# A minibinder for a bacterial pterin dehydratase

A tryptophan, with its broad indole ring, stands out from a helix of the target, a putative bacterial pterin-4-alpha-carbinolamine dehydratase. The structures and binding effects described here all come from computation, not measurement.

Target sequence: MPETLNPQQFNDLDNWDVDEKGQKISRSFKFKDFKEAWAFMSKCADYAEKMDHHPEWSNVYNKVEVTLTTHDAGGLTQKDLHLAQAMNSFSG

Starting minibinder, 85 residues: MERERESERERERERERERMRRRIRMRMRMFRRMLRNLINELKNGGGDFSVEDVMEMVKNIAKENGPFARLLYDYFLSLLKSYLS

Folding the sequences together gives this model.
Amino acid sequence: MPETLNPQQFNDLDNWDVDEKGQKISRSFKFKDFKEAWAFMSKCADYAEKMDHHPEWSNVYNKVEVTLTTHDAGGLTQKDLHLAQAMNSFSG
Amino acid sequence: MERERESERERERERERERMRRRIRMRMRMFRRMLRNLINELKNGGGDFSVEDVMEMVKNIAKENGPFARLLYDYFLSLLKSYLS
């Protein structure tokens, strides 16, 4: 069983919101256009596939909505933190 | 002993191929959804982009995705055809 993280372990994670129960983090990304959103999601998908941990997300044109959680653990894990950090890196 | 080891390596390769197939299917679902949503934006007049802009974007994206290029482009054309009808 992967070990869950408490919300304070996400304090240094820029631009992500932790839900009231401390079980999910979410962020909205906005890009210049569809091409930039596509490139972002492709990079995220590559990273997610390598770590075998996938986001709950949607896209409309230049916007990407992301929610991260670890269903098997019933909350947030190190995988959620690492994926969020990677997404921040890919967005900038 | 050698046959057992070779059998285990072959089973691991099969598992790896299945994982790869799953990843490909997931990536294709993601791309198809993105293209569907893009066409819906064109229909609704919600973006400041033209059909020509979208055609160029999708051609470039398909080119970068090599083995999926035909499938992505064919899917996009089917959506665009539906939009124009």

That tryptophan, W38, shares its helix with the target's F34, M41 and D46, while N59, V60 and Y61 lie on a nearby strand and loop. Each mutant is compared with the template, the best design up to that point.

## L72A

L72A is predicted to weaken binding greatly. In the template, this helix 3 leucine rests against the target's W38. Alanine probably cannot reach the ring, though the mutant has no reliable pose to confirm this.

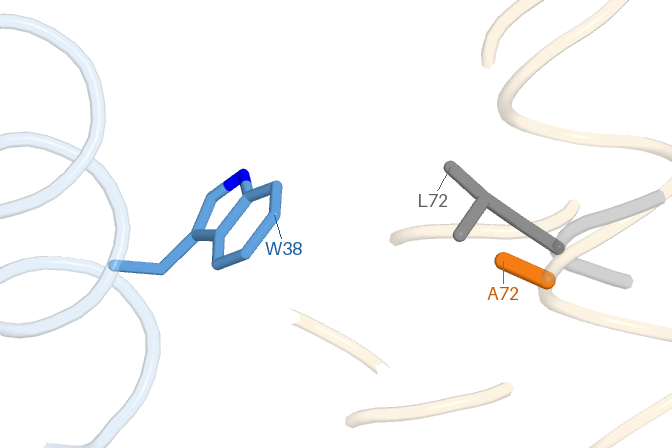
L72A beside the target's W38, with the old side chain gray, the new one orange and target residues blue. Throughout, dashed lines are the polar contacts of just the one model drawn; the text follows the consensus of the predictions, so the two can differ.

## R23S

With R23S, computed binding falls sharply. The helix 1 arginine lies against the target's E49, near D46. Serine gives up both length and positive charge, a plausible cost beside acidic residues, and no dependable complex emerges.

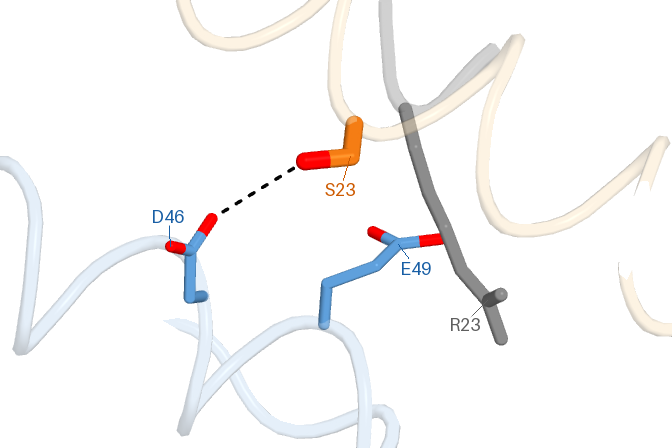
R23S with the target's D46 and E49.

## R5L, F31L, S50T and K59I

This mutant is predicted to bind much more weakly. Of the four binder residues, only F31 in helix 1 has a steady contact, with the target's W38. Leucine removes an aromatic pairing, but with the pose uncertain and other mutations present, the cause is unclear.

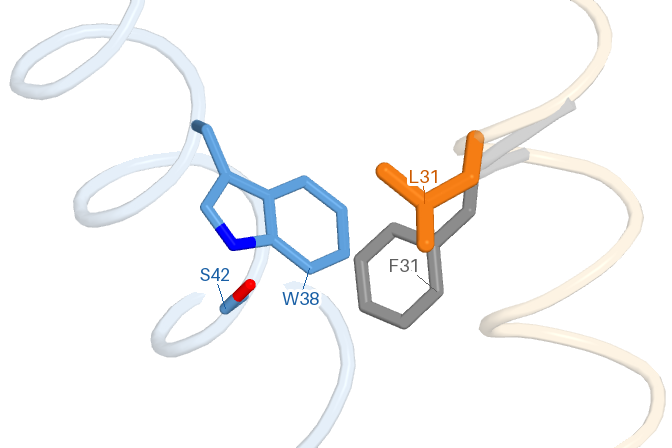
F31L with the target's W38 and S42.

## F31N, F49L and M57Y

Computed binding drops steeply with these mutations, leaving no trustworthy pose. The binder's F31, loop residue F49 and helix 2 residue M57 cover the target's W38, Y61 and F34, respectively. Polar asparagine may suit the indole poorly, leucine offers less surface, and tyrosine may crowd its site.

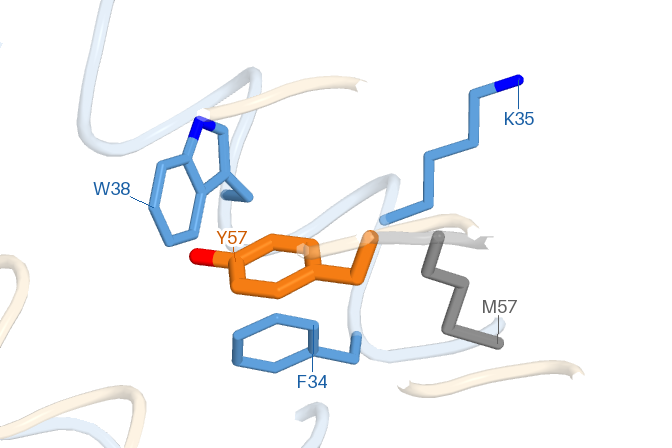
M57Y, laid onto the template's pose, with the target's F34, K35 and W38.

## R23N, F31M and L38M

These helix 1 mutations are predicted to weaken binding severely. The binder loses its arginine beside the target's E49, and flexible methionines replace the side chains lying on the target's W38, F34 and Y61. The mutant cannot be placed reliably, and the effects cannot be separated.

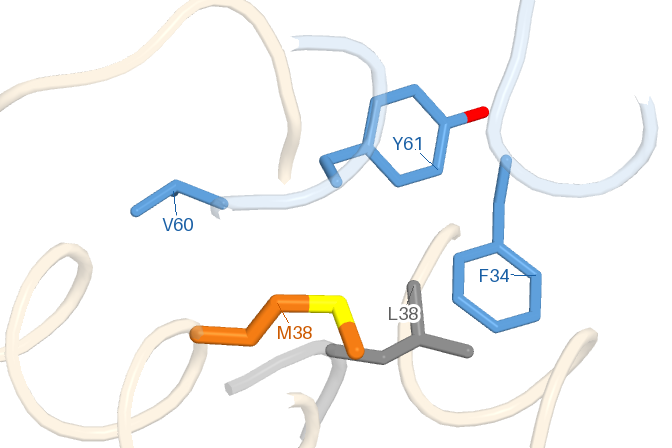
L38M with the target's F34, V60 and Y61.

## R27Y, M30I, F31L and L38A

Here too, computed binding goes far down and the pose is uncertain. Tyrosine cannot keep the salt bridges from the binder's R27 to the target's D46 and E49. The other mutations reshape helix 1 where it meets the target's M41, A45, W57 and the aromatic rings of F34, W38 and Y61. No single mutation can be blamed.

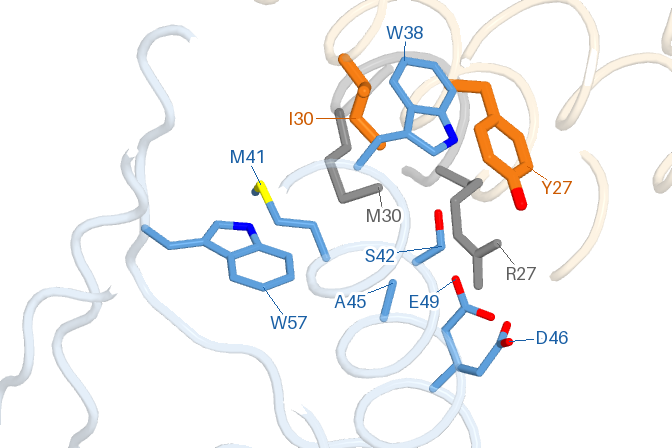
R27Y and M30I, laid onto the template's pose, with the target's W38, M41, S42, A45, D46, E49 and W57.

## V54L

V54L is predicted to bind far more weakly, with no convincing pose. This helix 2 valine has no steady hold on the target, so contacts do not explain the loss. Leucine might disturb the binder's own packing.

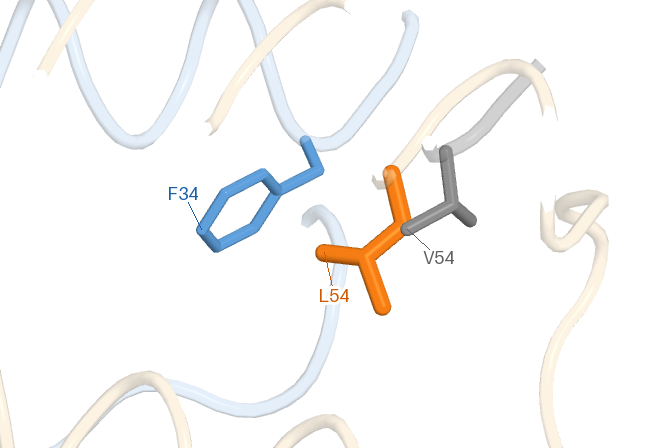
V54L near the target's F34.

## N37Q, L38F and E41I

A large fall in computed binding follows these helix 1 mutations. The binder's N37 hydrogen-bonds to the backbone of the target's N59, its L38 touches F34 and Y61, and its E41 lies on V60. A longer amide or bulkier ring could upset this fit, but no reliable model shows how.

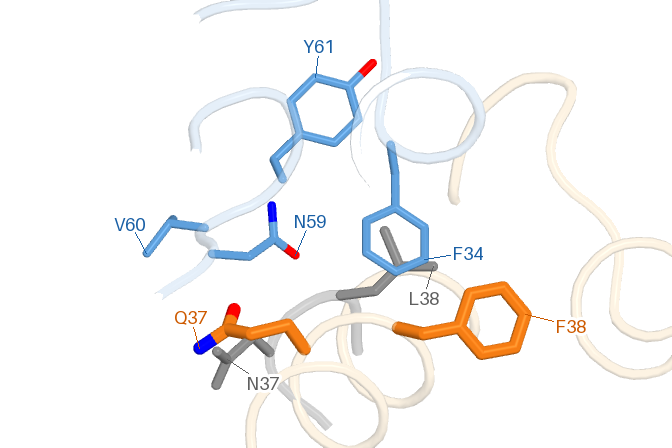
N37Q and L38F with the target's F34, N59, V60 and Y61.

## F31L, F49Y and M57N

This mutant is predicted to bind more tightly and becomes the template. The binder's L31 touches the target's F34 as well as W38, and its Y49 reaches V60 as well as Y61. Where methionine only leaned on the target's F34, N57 also touches D33 and hydrogen-bonds to Y61 and the backbone of F34 and K35.

A short amide seems well suited to these polar groups at the start of the target's helix, although the credit belongs to the set. Elsewhere, the binder's R23 shifts from the target's E49 to D46, and R27 loses its salt bridge to E49.

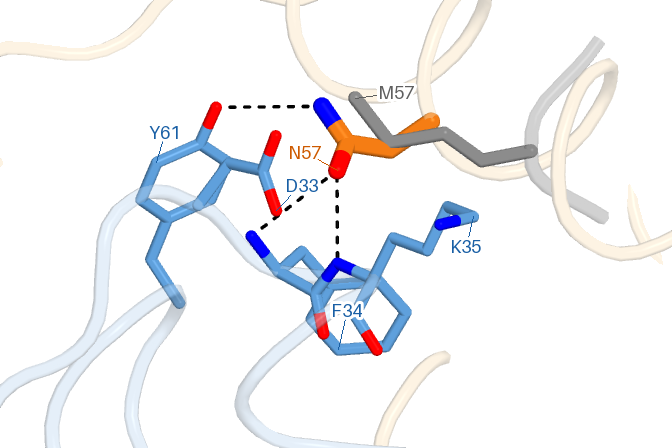
M57N with the target's D33, F34, K35 and Y61.

## M30I

M30I alone is predicted to strengthen binding and is carried forward. In the current template, this helix 1 methionine touches the target's M41 and S42, whereas isoleucine touches M41 and W38. The binder's R27 also gains a backbone hydrogen bond to W38, and its M34 reaches the target's A37. The compact, branched side chain may let the helix settle better in this background.

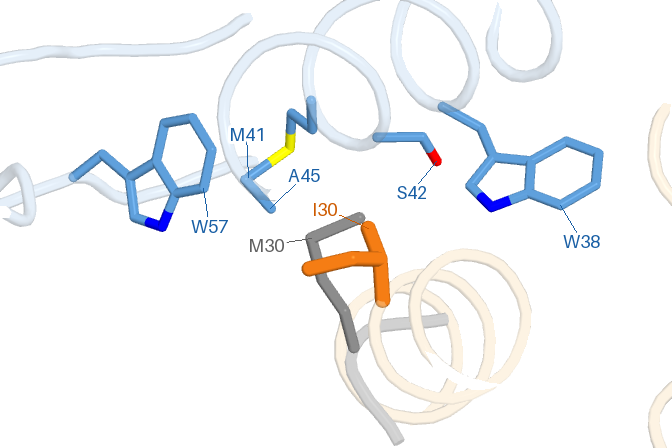
M30I with the target's W38, M41, S42, A45 and W57.

## R27Y

On its own, R27Y sends computed binding far down. The helix 1 arginine now lies along the target's W38 and S42. A rigid ring may be hard to accommodate in this template, though the uncertain pose leaves that open.

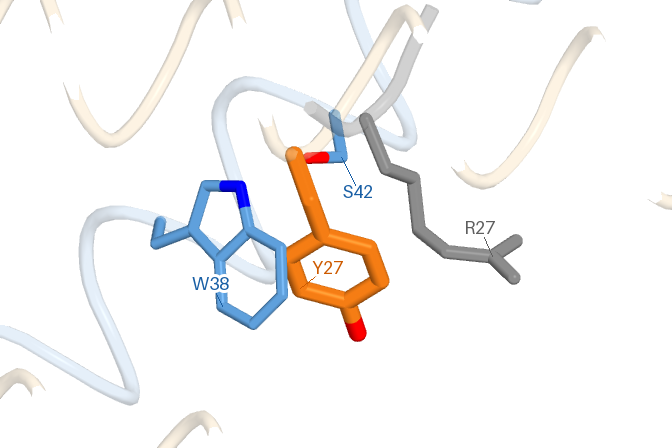
R27Y, laid onto the template's pose, with the target's W38 and S42.

## L31Y, L38M, V54S and I61Y

This combination is predicted to bind much more weakly and lacks a credible pose. The binder's L31 and helix 2 residue I61 both meet the target's F34 and W38, where tyrosines could be too large. The binder's L38 and V54, both now touching the target's Y61, change too, so the cause remains unresolved.

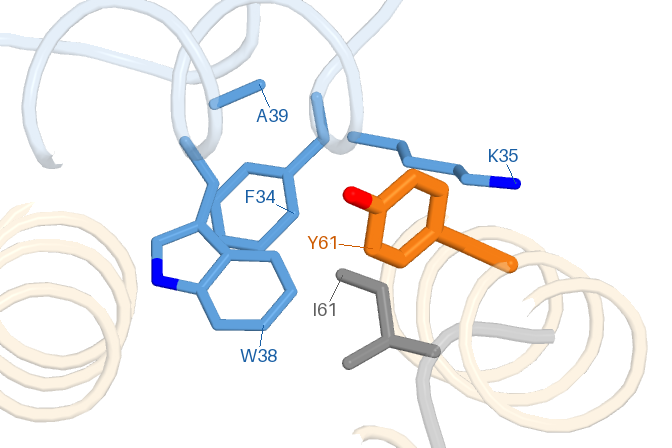
I61Y, laid onto the template's pose, with the target's F34, K35, W38 and A39.

## R27Y, L38A, D53E and N60S

Computed binding rises greatly, making this mutant the template. The binder's Y27 keeps arginine's packing against the target's W38 and S42 and adds a hydrogen bond to D46, with which R23 now forms a salt bridge. In helix 2, S60 hydrogen-bonds to the target's K35, where asparagine had no steady contact. The binder's E53, like the aspartate before it, only grazes the target's Y61, and A38 largely withdraws from F34 and Y61.

Because R27Y alone is predicted to weaken the same template, its accommodation evidently depends on one or more companions. Perhaps the smaller alanine lets helix 1 reseat, but no mutant isolates that effect.

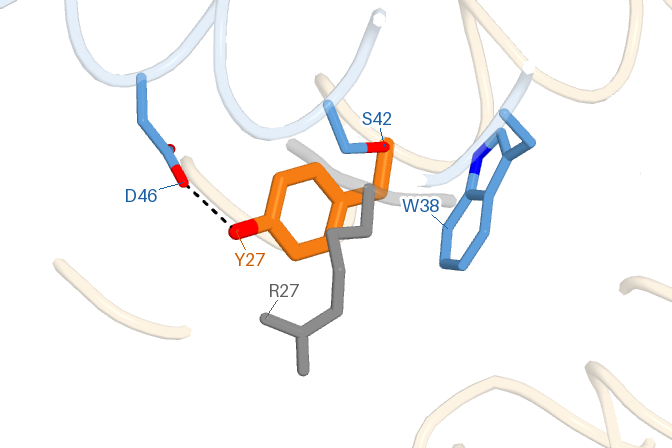
R27Y with the target's W38, S42 and D46.

## N65Y

N65Y leaves computed binding essentially unchanged and is not kept. The loop asparagine only brushes the target's W38, while tyrosine packs against it. However, the binder's F68 leaves W38 and its L31 leaves the target's F34, which may offset the gain.

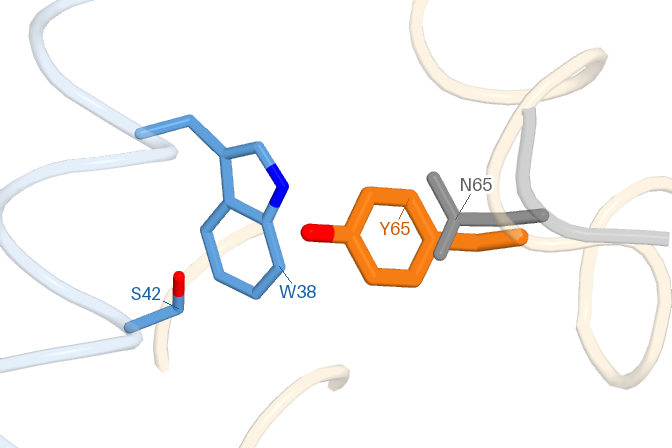
N65Y with the target's W38 and S42.

## S7G, E41A and G66P

These mutations are predicted to weaken binding markedly, and no reliable pose remains. Only the binder's E41 has a steady contact, on the target's V60, which alanine may not reach. Glycine in helix 1 and proline in a loop could also unsettle the fold.

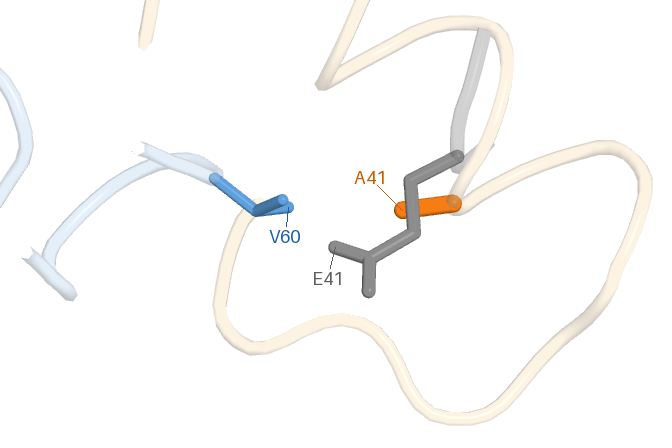
E41A, laid onto the template's pose, with the target's V60.

## L31F, L35V, Y49K and I61Y

Computed binding plunges with this set, again without a dependable pose. Larger rings replace the binder's L31 and I61 against the target's F34 and W38, valine shortens helix 1 residue L35 beside F34, and lysine removes the ring facing the target's Y61. Crowding and lost packing are both plausible.

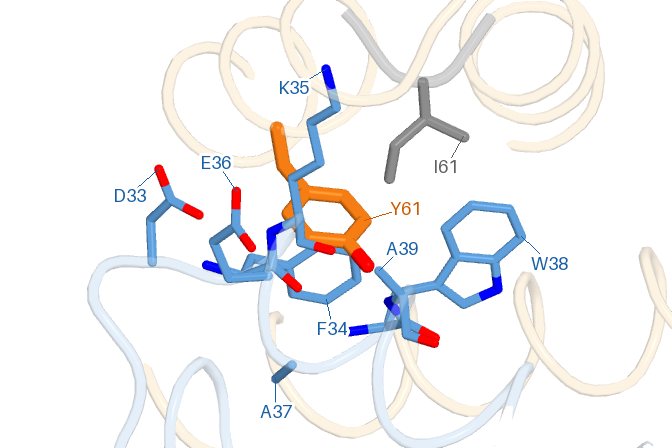
I61Y, laid onto the template's pose, with the target's D33, F34, K35, E36, A37, W38 and A39.

## What the target favors

The best design carries R27Y, M30I, F31L, L38A, F49Y, D53E, M57N and N60S. It has a confidently modelled interface and is predicted to bind far more tightly than the start.

Final sequence: MERERESERERERERERERMRRRIRMYMRILRRMLRNAINELKNGGGDYSVEEVMENVKSIAKENGPFARLLYDYFLSLLKSYLS

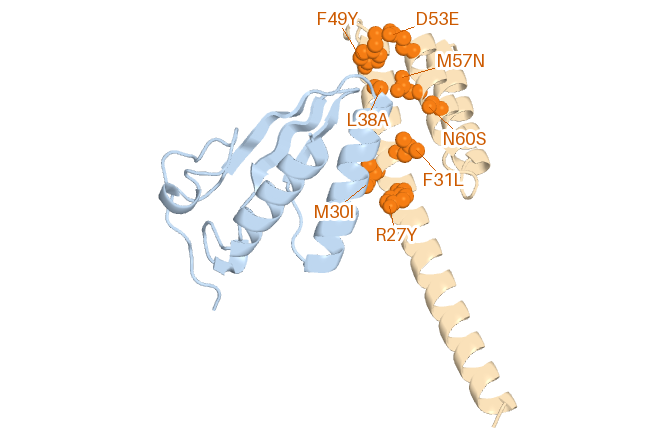
The final complex, with the target pale blue, the binder pale orange and side chains that differ from the start as orange spheres.

The predictions favor covering the target's F34, W38 and M41 with aliphatic side chains, supplied by the binder's I30, L31, M34, L35 and I61. Isoleucine at binder position 30 has the support of a single mutation.

Around this core, the models favor matched polar groups. The binder's R23 and Y27 engage the target's D46, and its S60 and E64 engage K35. Its asparagines, N37 and N57, hydrogen-bond to the target's backbone, while its Y49 and V54 cover the target's Y61 and its E41 rests on V60.

In the starting design, the predictions disfavor shortening R23 or L72 and enlarging V54. They also argue against tyrosine at binder position 61, though it is tried only in combination, and against introducing Y27 without its accompanying mutations.